Shaping a nanobody against a Bradyrhizobium MarR regulator

A tryptophan is the only aromatic residue in this mostly helical site on a MarR family DNA-binding transcriptional regulator from Bradyrhizobium. All structures and outcomes here come from computer prediction and may not match real binding.

Target: MTEKEYPERTVRDFIWNIVEIHSQLEEIHKSWAQLLGISESQWLILMAIDELDEGRGVSGTAVANKLRIHPAFVTNQTKKLEKLGLLVRVTSPDDARFLEISLTQKALTDIANLSIKRQALNSTIFAELDEETLRYLNRRLSSIAKNSRLASQKLALGVL

Starting nanobody: QVQLVEYGGGSVQAGGYLRLSCVASGSISGIKLMGWYRQAPGKERELVASILAGGDTDYADSVKGRFTISRDNAKNTVYLQMNSLKPEDTAVYYCAAFPGVFFNPDYWGQGTQVTVSS

Predicted structure:
């Protein structure tokens, strides 16, 4: 099978563009967290809870699995977030040994209020792109991400 | 995708009342958070009242005891009952819907003017 060959500068430019975009997105997430008076790790925990909660709260274990972090860290951070009024931890009605975690109305409204600033930020980031082009880029980036995972697995196994 | 349209704005004298309606183009039963915001001339848009999918409500301190937010899922409508209106309540009032607060798009109405004269 003949391998594709790309100009080295094109591949290099892509890689450095991804590195810079990733770095800038991390700074943006830290800035959102700072506006709430929390850490980036705490921001990610709130985000995981919001995504996983379908109306009955979520377990700390589900959050830990989603974020691929230790359950003890989630327990520690959710206690701090509860003291800040950003989530509640209640005994599960199905099993008193477990806590169900949900975002408070304060957390939901504080995060929702950032959407006004987030909309302005997205207009800046994607100023040169229309919706169709952005959707096209998302499809290509998804393919590259999948192939990158496969390539990483091949490299770890020493397959050439 | 949800479109929101506000109704019920107008002019009233201080001490009066108005009821705003926000009619959605689709079901609101699954929308995690809905709210009313307002923006007075020269000021930033601020949250006035919010309501969760489960019915819990919250209010800005400046309107507590005077304003009531409610929802009617059968009519896909969210209401804001505004009592004991003050001149400082004068603003454009916007309805907003947040299916989720991190990644989902937010939806906004075009706004309705409320003017409270002395």
């Amino acid at each position: 099978m003949t391998e594709k060959e790309y100009p080295e500068r094109t591949v290099r430019d892509f890689i450095w563009n991804i590195v810079e975009i990733h770095s800038q997105l991390e700074e943006i997430h830290k800035s959102w967290a700072q506006l709430l008076g929390i850490s980036e790790s705490q921001w990610l925990i709130l985000m995981a809870i919001d995504e996983l909660d379908e109306g009955r709260g979520v377990s700390g274990t589900a959050v830990a699995n989603k974020l691929r972090i230790h359950p003890a860290f989630v327990t520690n951070q959710t206690k701090k977030l509860e003291k800040l009024g950003l989530l509640v931890r209640v005994t599960s009605p199905d099993d008193a040994r477990f806590l169900e975690i949900s975002l408070t109305q304060k957390a939901l409204t504080d995060i929702a209020n950032l959407s006004i600033k987030r909309q302005a930020l997205n207009s800046t980031i994607f100023a040169e792109l229309d919706e169709e082009t952005l959707r096209y880029l998302n499809r290509r980036l998804s393919s590259i991400a999948k192939n990158s995972r496969l390539a990483s697995q091949k490299l770890a196994l020493g397959v050439l | 995708q949800v479109q929101l349209v506000e109704y019920g704005g107008g002019s009233v004298q201080a001490g009066g009342y108005l009821r705003l309606s926000c009619v959605a183009s689709g079901s609101i039963s699954g929308i995690k958070l809905m709210g009313w915001y307002r923006q007075a001339p020269g000021k930033e848009r601020e949250l006035v009242a919010s309501i969760l999918a489960g019915g819990d409500t919250d209010y800005a301190d400046s309107v507590k005891g005077r304003f009531t937010i409610s929802r009617d899922n059968a009519k896909n409508t969210v209401y804001l009952q505004m009592n004991s209106l003050k001149p400082e309540d004068t603003a454009v009032y916007y309805c907003a819907a947040f299916p989720g607060v991190f990644f989902n798009p937010d939806y906004w109405g075009q706004g309705t003017q409320v003017t409270v004269s002395s």

Residues are numbered sequentially along each chain, not by an antibody scheme. Every swap is in the nanobody, and each round is compared with the template, the best design so far.

Problem: In CDR3, V101 touches target L108, I111 and A112, and its backbone hydrogen-bonds to target D50 and R118. Is V101M worth synthesizing for tighter binding?

Solution: Probably not; predicted binding looks unchanged, so the template stays. Methionine keeps the hydrophobic contacts and also rests against D50, but the bond to R118 goes, perhaps offsetting the gain.

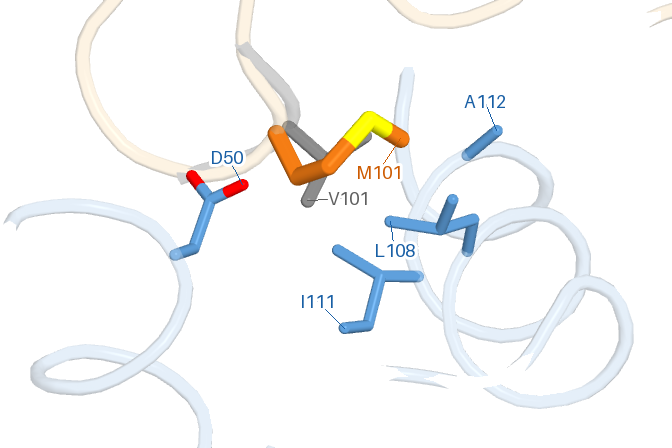
V101M beside target D50, L108, I111 and A112, with the old side chain gray, the new one orange and target residues blue. In every panel, a dashed line is a polar contact in that particular model; the text goes by what most predictions agree on, which may be fewer bonds.

Problem: L33 in CDR1 lies against target L108 and T109, while S50 in CDR2 hydrogen-bonds to target Q105. The claim is that L33S/S50I would impair recognition. True?

Solution: True, predicted recognition is greatly impaired, and the pair is dropped. No reliable bound arrangement emerges. Shrinking a hydrophobic side chain or removing a hydrogen-bonding hydroxyl could each be responsible.

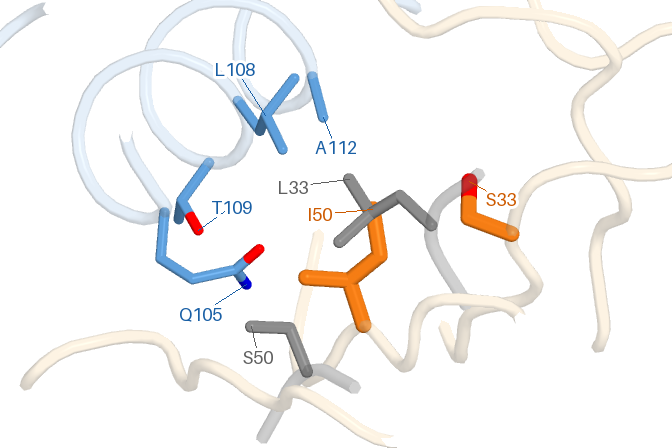
L33S/S50I with target Q105, L108, T109 and A112.

Problem: V101's neighbor F102 nestles among target W43, L46, M47, D50 and I111. Would V101A/F102L make the nanobody bind any differently?

Solution: Yes, far more weakly by prediction, so the template stands. The model cannot place this variant with confidence. Two smaller side chains probably leave the hydrophobic patch underfilled.

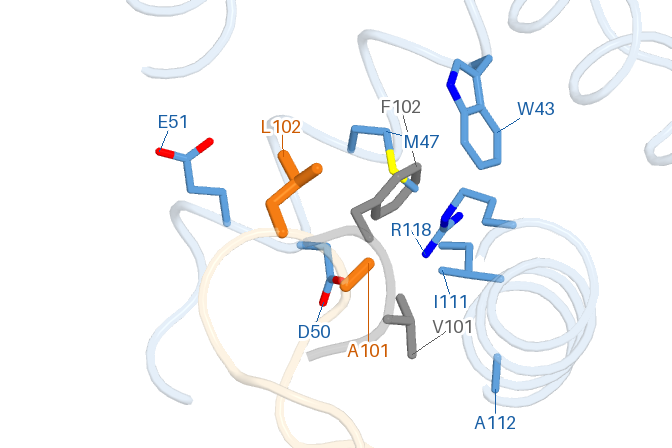
V101A/F102L with target W43, M47, D50, E51, I111, A112 and R118.

Problem: L52 in CDR2 leans on target Q105, and F102 occupies the patch by target W43. Is L52N/F102M better, worse or the same?

Solution: About the same in predicted binding, and neither swap is kept. N52 adds hydrogen bonds to Q105, while M102 retains most of the ring's contacts and gains a backbone bond to target D50 but loses target L46. A gain and a loss may be cancelling.

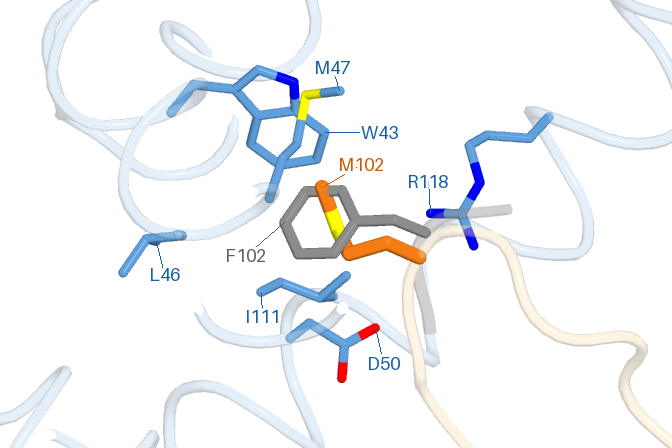
F102M with target W43, L46, M47, D50, I111 and R118.

Problem: L52 and D58, both in CDR2, touch target Q105 without hydrogen-bonding to it. Is L52N/D58S worth making?

Solution: Yes, likely worth it: predicted binding improves, and this becomes the template. Both new residues hydrogen-bond to Q105, and S58 also meets target T109. A glutamine amide both donates and accepts hydrogen bonds, which plausibly suits these small polar partners, though neither swap can take sole credit.

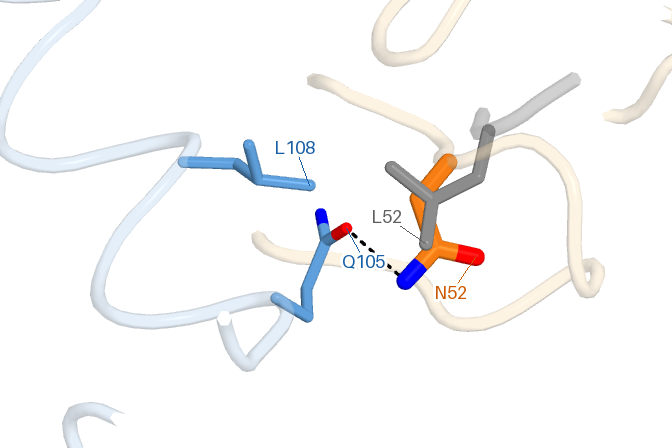
L52N with target Q105 and L108.

Problem: N52 now hydrogen-bonds to target Q105, and G100 in CDR3 only grazes target D50. Is it true that N52L/G100I would impair recognition?

Solution: True, and the predicted loss is large, so both are discarded. L52 touches Q105 and target L108, but its hydrogen bonds to Q105 vanish, as do those from the nanobody's S50. I100 meets target E51. The broken polar network is a likely cause, although isoleucine beside an acid may contribute.

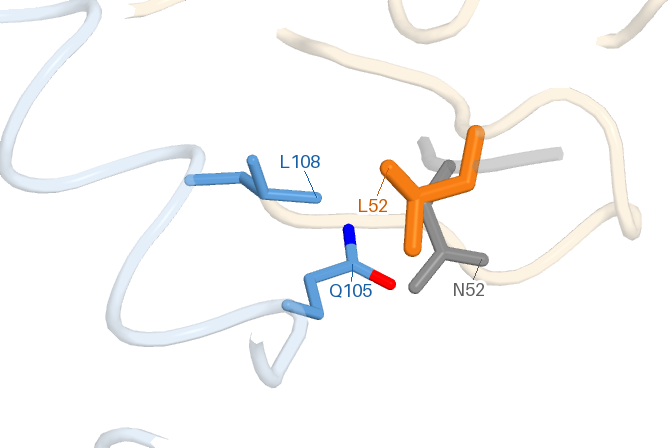
N52L with target Q105 and L108.

Problem: T57 in CDR2 makes only glancing contact with target Q105. Would T57S change binding?

Solution: No, essentially no change is predicted, and T57 stays. Serine is just as peripheral, so the missing methyl group seems to matter little.

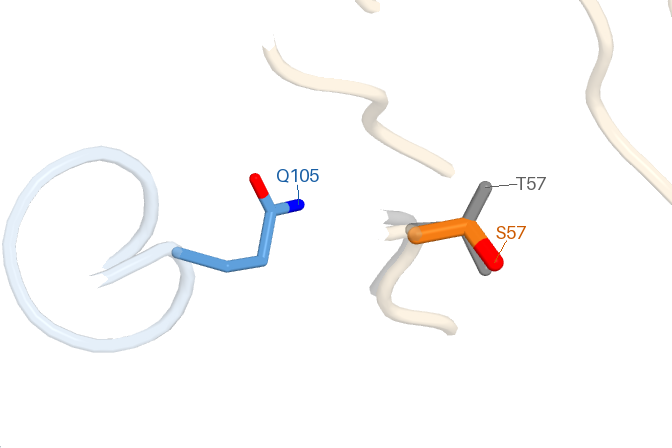
T57S with target Q105.

Problem: F98 in CDR3 covers target A112 and S115, and F102 fills the patch by target W43. Is F98I/F102T better, worse or the same?

Solution: Worse in the prediction, so both rings stay. I98 scarcely reaches A112. T102 gains a hydrogen bond to target D50 but loses target W43, L46 and I111. The new bond apparently cannot repay the hydrophobic contact lost at the two positions.

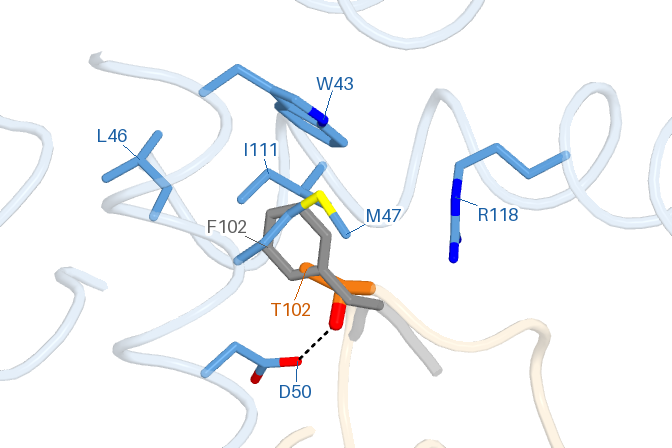
F102T with target W43, L46, M47, D50, I111 and R118.

Problem: In the current template, V101 touches target L108 and I111, with backbone bonds to target D50 and R118. Is V101M worth synthesizing on this background?

Solution: Yes, predicted binding improves, and M101 joins the template. It adds side-chain contact with D50 and target A112, this time keeping the R118 bond, while the nanobody's S58 gains a bond to target T109. The swap was neutral earlier, so its value seems to depend on how the remodelled CDR2 seats the nanobody.

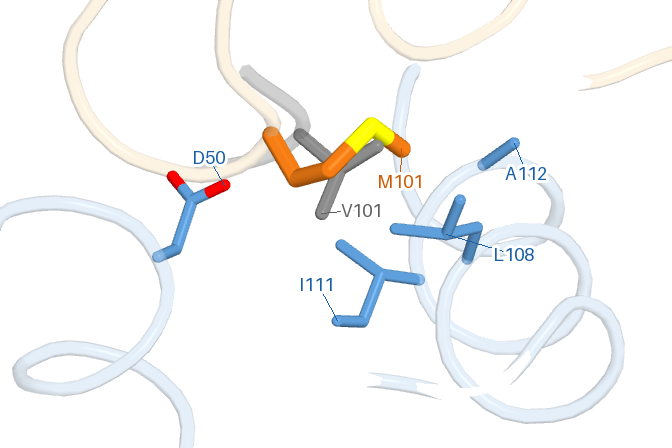
V101M with target D50, L108, I111 and A112.

Problem: S58 hydrogen-bonds to target Q105 and T109, while G100 skims target D50. The claim is that S58A/G100L would impair recognition. True?

Solution: True, predicted recognition falls sharply, and the template holds. A58 still touches Q105 but loses the hydrogen bonds, and L100 gains no real contact. The missing hydroxyl is the visible suspect, though leucine might also strain the loop.

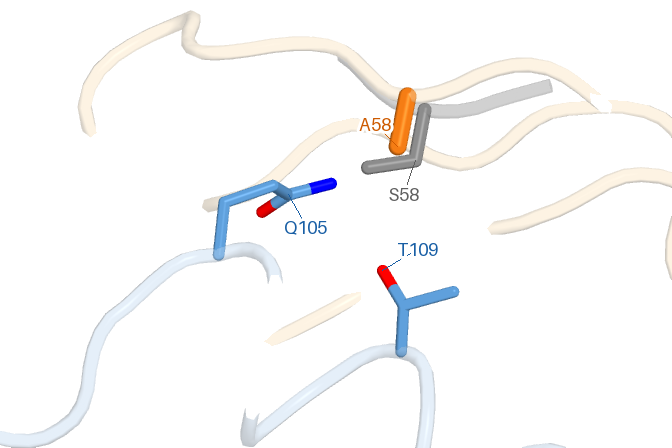
S58A with target Q105 and T109.

Problem: D56 in CDR2 rests against target Q105, and G100 sits at the fringe of target D50. Would D56Y/G100T alter binding?

Solution: No, the prediction is essentially level, and neither is adopted. Both new residues have the same contacts as the old, suggesting that these positions have some room to spare.

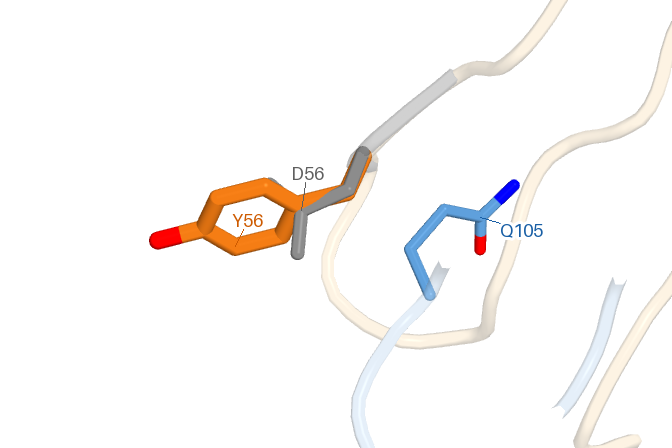
D56Y with target Q105.

Problem: In CDR3, N104 has no stable target contact, and D106 hydrogen-bonds to target Q119. Is N104P/D106H better, worse or the same?

Solution: Better by prediction, giving a new template. P104 also lacks steady contact, and H106 gives up the Q119 bond and merely brushes target S115. Elsewhere, the nanobody's K32 gains a bond to the backbone of target D53, while M101 loses its bond to target R118. These contacts do not explain the improvement; proline may stiffen the loop in a useful shape.

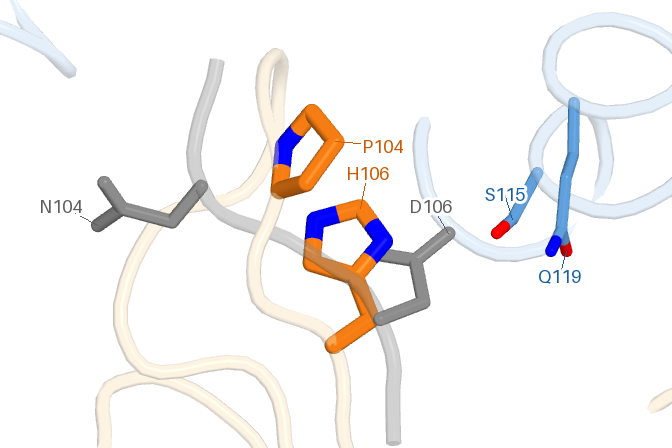
N104P/D106H with target S115 and Q119.

Problem: S58 bonds to target Q105 and T109, and M101 lies across target D50, L108, I111 and A112. Is S58T/M101F worth making?

Solution: No, it is predicted to bind far worse and is set aside. F101 touches the same residues as methionine, but T58 loses T109, and the framework's Y37 and L47 lose target A112. Added bulk at either position may shift the nanobody's seating.

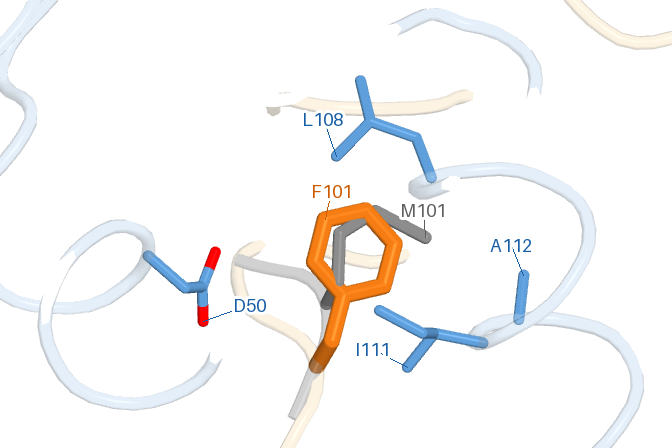
M101F with target D50, L108, I111 and A112.

Problem: S58 links target Q105 and T109, while F102 sits by target W43, with backbone bonds to target D50 and R118. Is it true that S58T/F102Y would impair recognition?

Solution: True, severely so in the model, and the template is unchanged. T58 again loses T109. Y102 hydrogen-bonds to target H29, keeping only M47 of its former target partners. Its hydroxyl may be unwelcome in the hydrophobic patch, but S58T, shared with the previous round, could also be to blame.

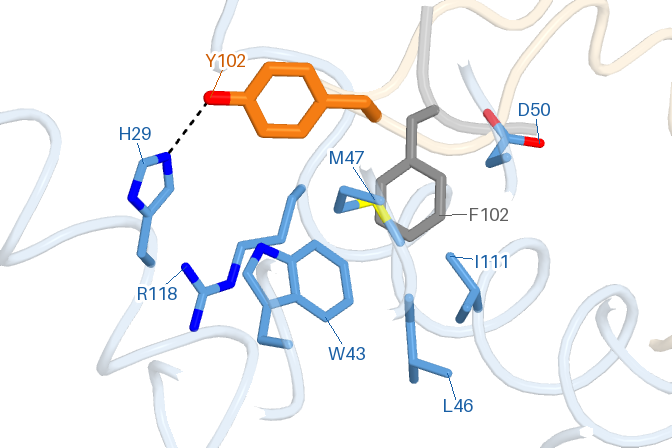
F102Y with target H29, W43, L46, M47, D50, I111 and R118.

Problem: M101 and F102 together cover the hydrophobic surface from target W43 to A112. Would M101R/F102W bind any differently?

Solution: Yes, it is expected to bind much more weakly and is not kept. With no trustworthy modelled complex, the reason is a guess: arginine brings charge to a greasy surface, and tryptophan may be too large.

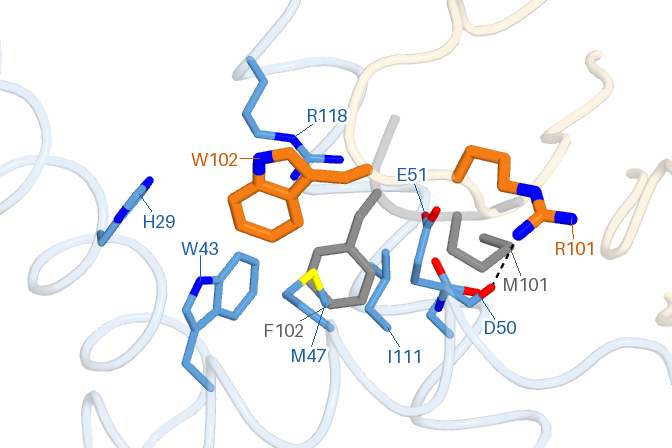
M101R/F102W with target H29, W43, M47, D50, E51, I111 and R118.

Problem: G100 lightly touches target D50, and H106 lightly touches target S115. Is G100K/H106D better, worse or the same?

Solution: The same in predicted binding, so the template remains. K100 hydrogen-bonds to the backbone of target D50 and E51, and D106 stays marginal. Histidine thus seems dispensable, unless lysine is making up for its loss.

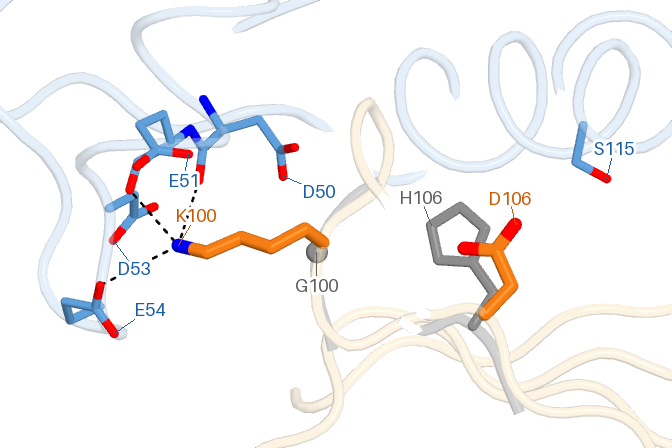
G100K/H106D with target D50, E51, D53, E54 and S115.

The best design carries L52N/D58S/V101M/N104P/D106H. It is predicted to bind far better than the start, with a confidently modelled interface.

Final nanobody: QVQLVEYGGGSVQAGGYLRLSCVASGSISGIKLMGWYRQAPGKERELVASINAGGDTSYADSVKGRFTISRDNAKNTVYLQMNSLKPEDTAVYYCAAFPGMFFPPHYWGQGTQVTVSS

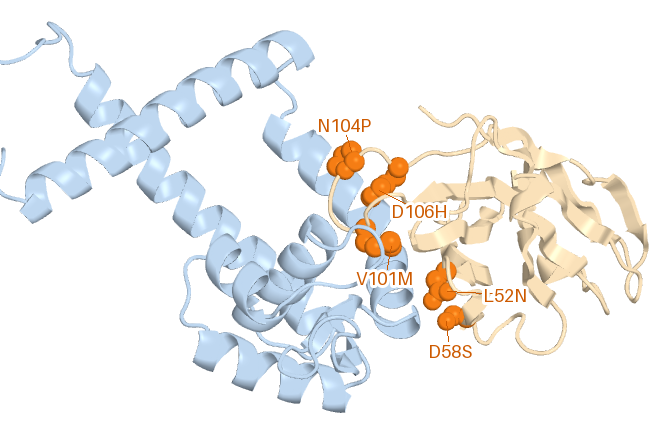
The final complex, target pale blue and nanobody pale orange, with side chains that differ from the start as orange spheres.

The predictions favor a binder that joins a hydrophobic anchor to a polar network. In CDR3, they favor phenylalanine at 102 against target W43, L46, M47 and I111, flexible methionine at 101 across target L108, I111 and A112, and a ring at 98 over target A112 and S115. In CDR2, they favor small hydrogen-bonding side chains, S50, N52 and S58, around target Q105 and T109. The nanobody's K32 keeps a salt bridge to target D50 in the final model, and P104 with H106 is favored for reasons less clear. Binder positions 56 and 57 look tolerant.

Most cautions rest on paired swaps, but the predictions argue against shrinking or enlarging 101 and 102 together, putting a hydroxyl at 102, placing leucine or isoleucine at 100, replacing S58 with alanine or threonine, and trading the polar partners of target Q105 for hydrophobic ones.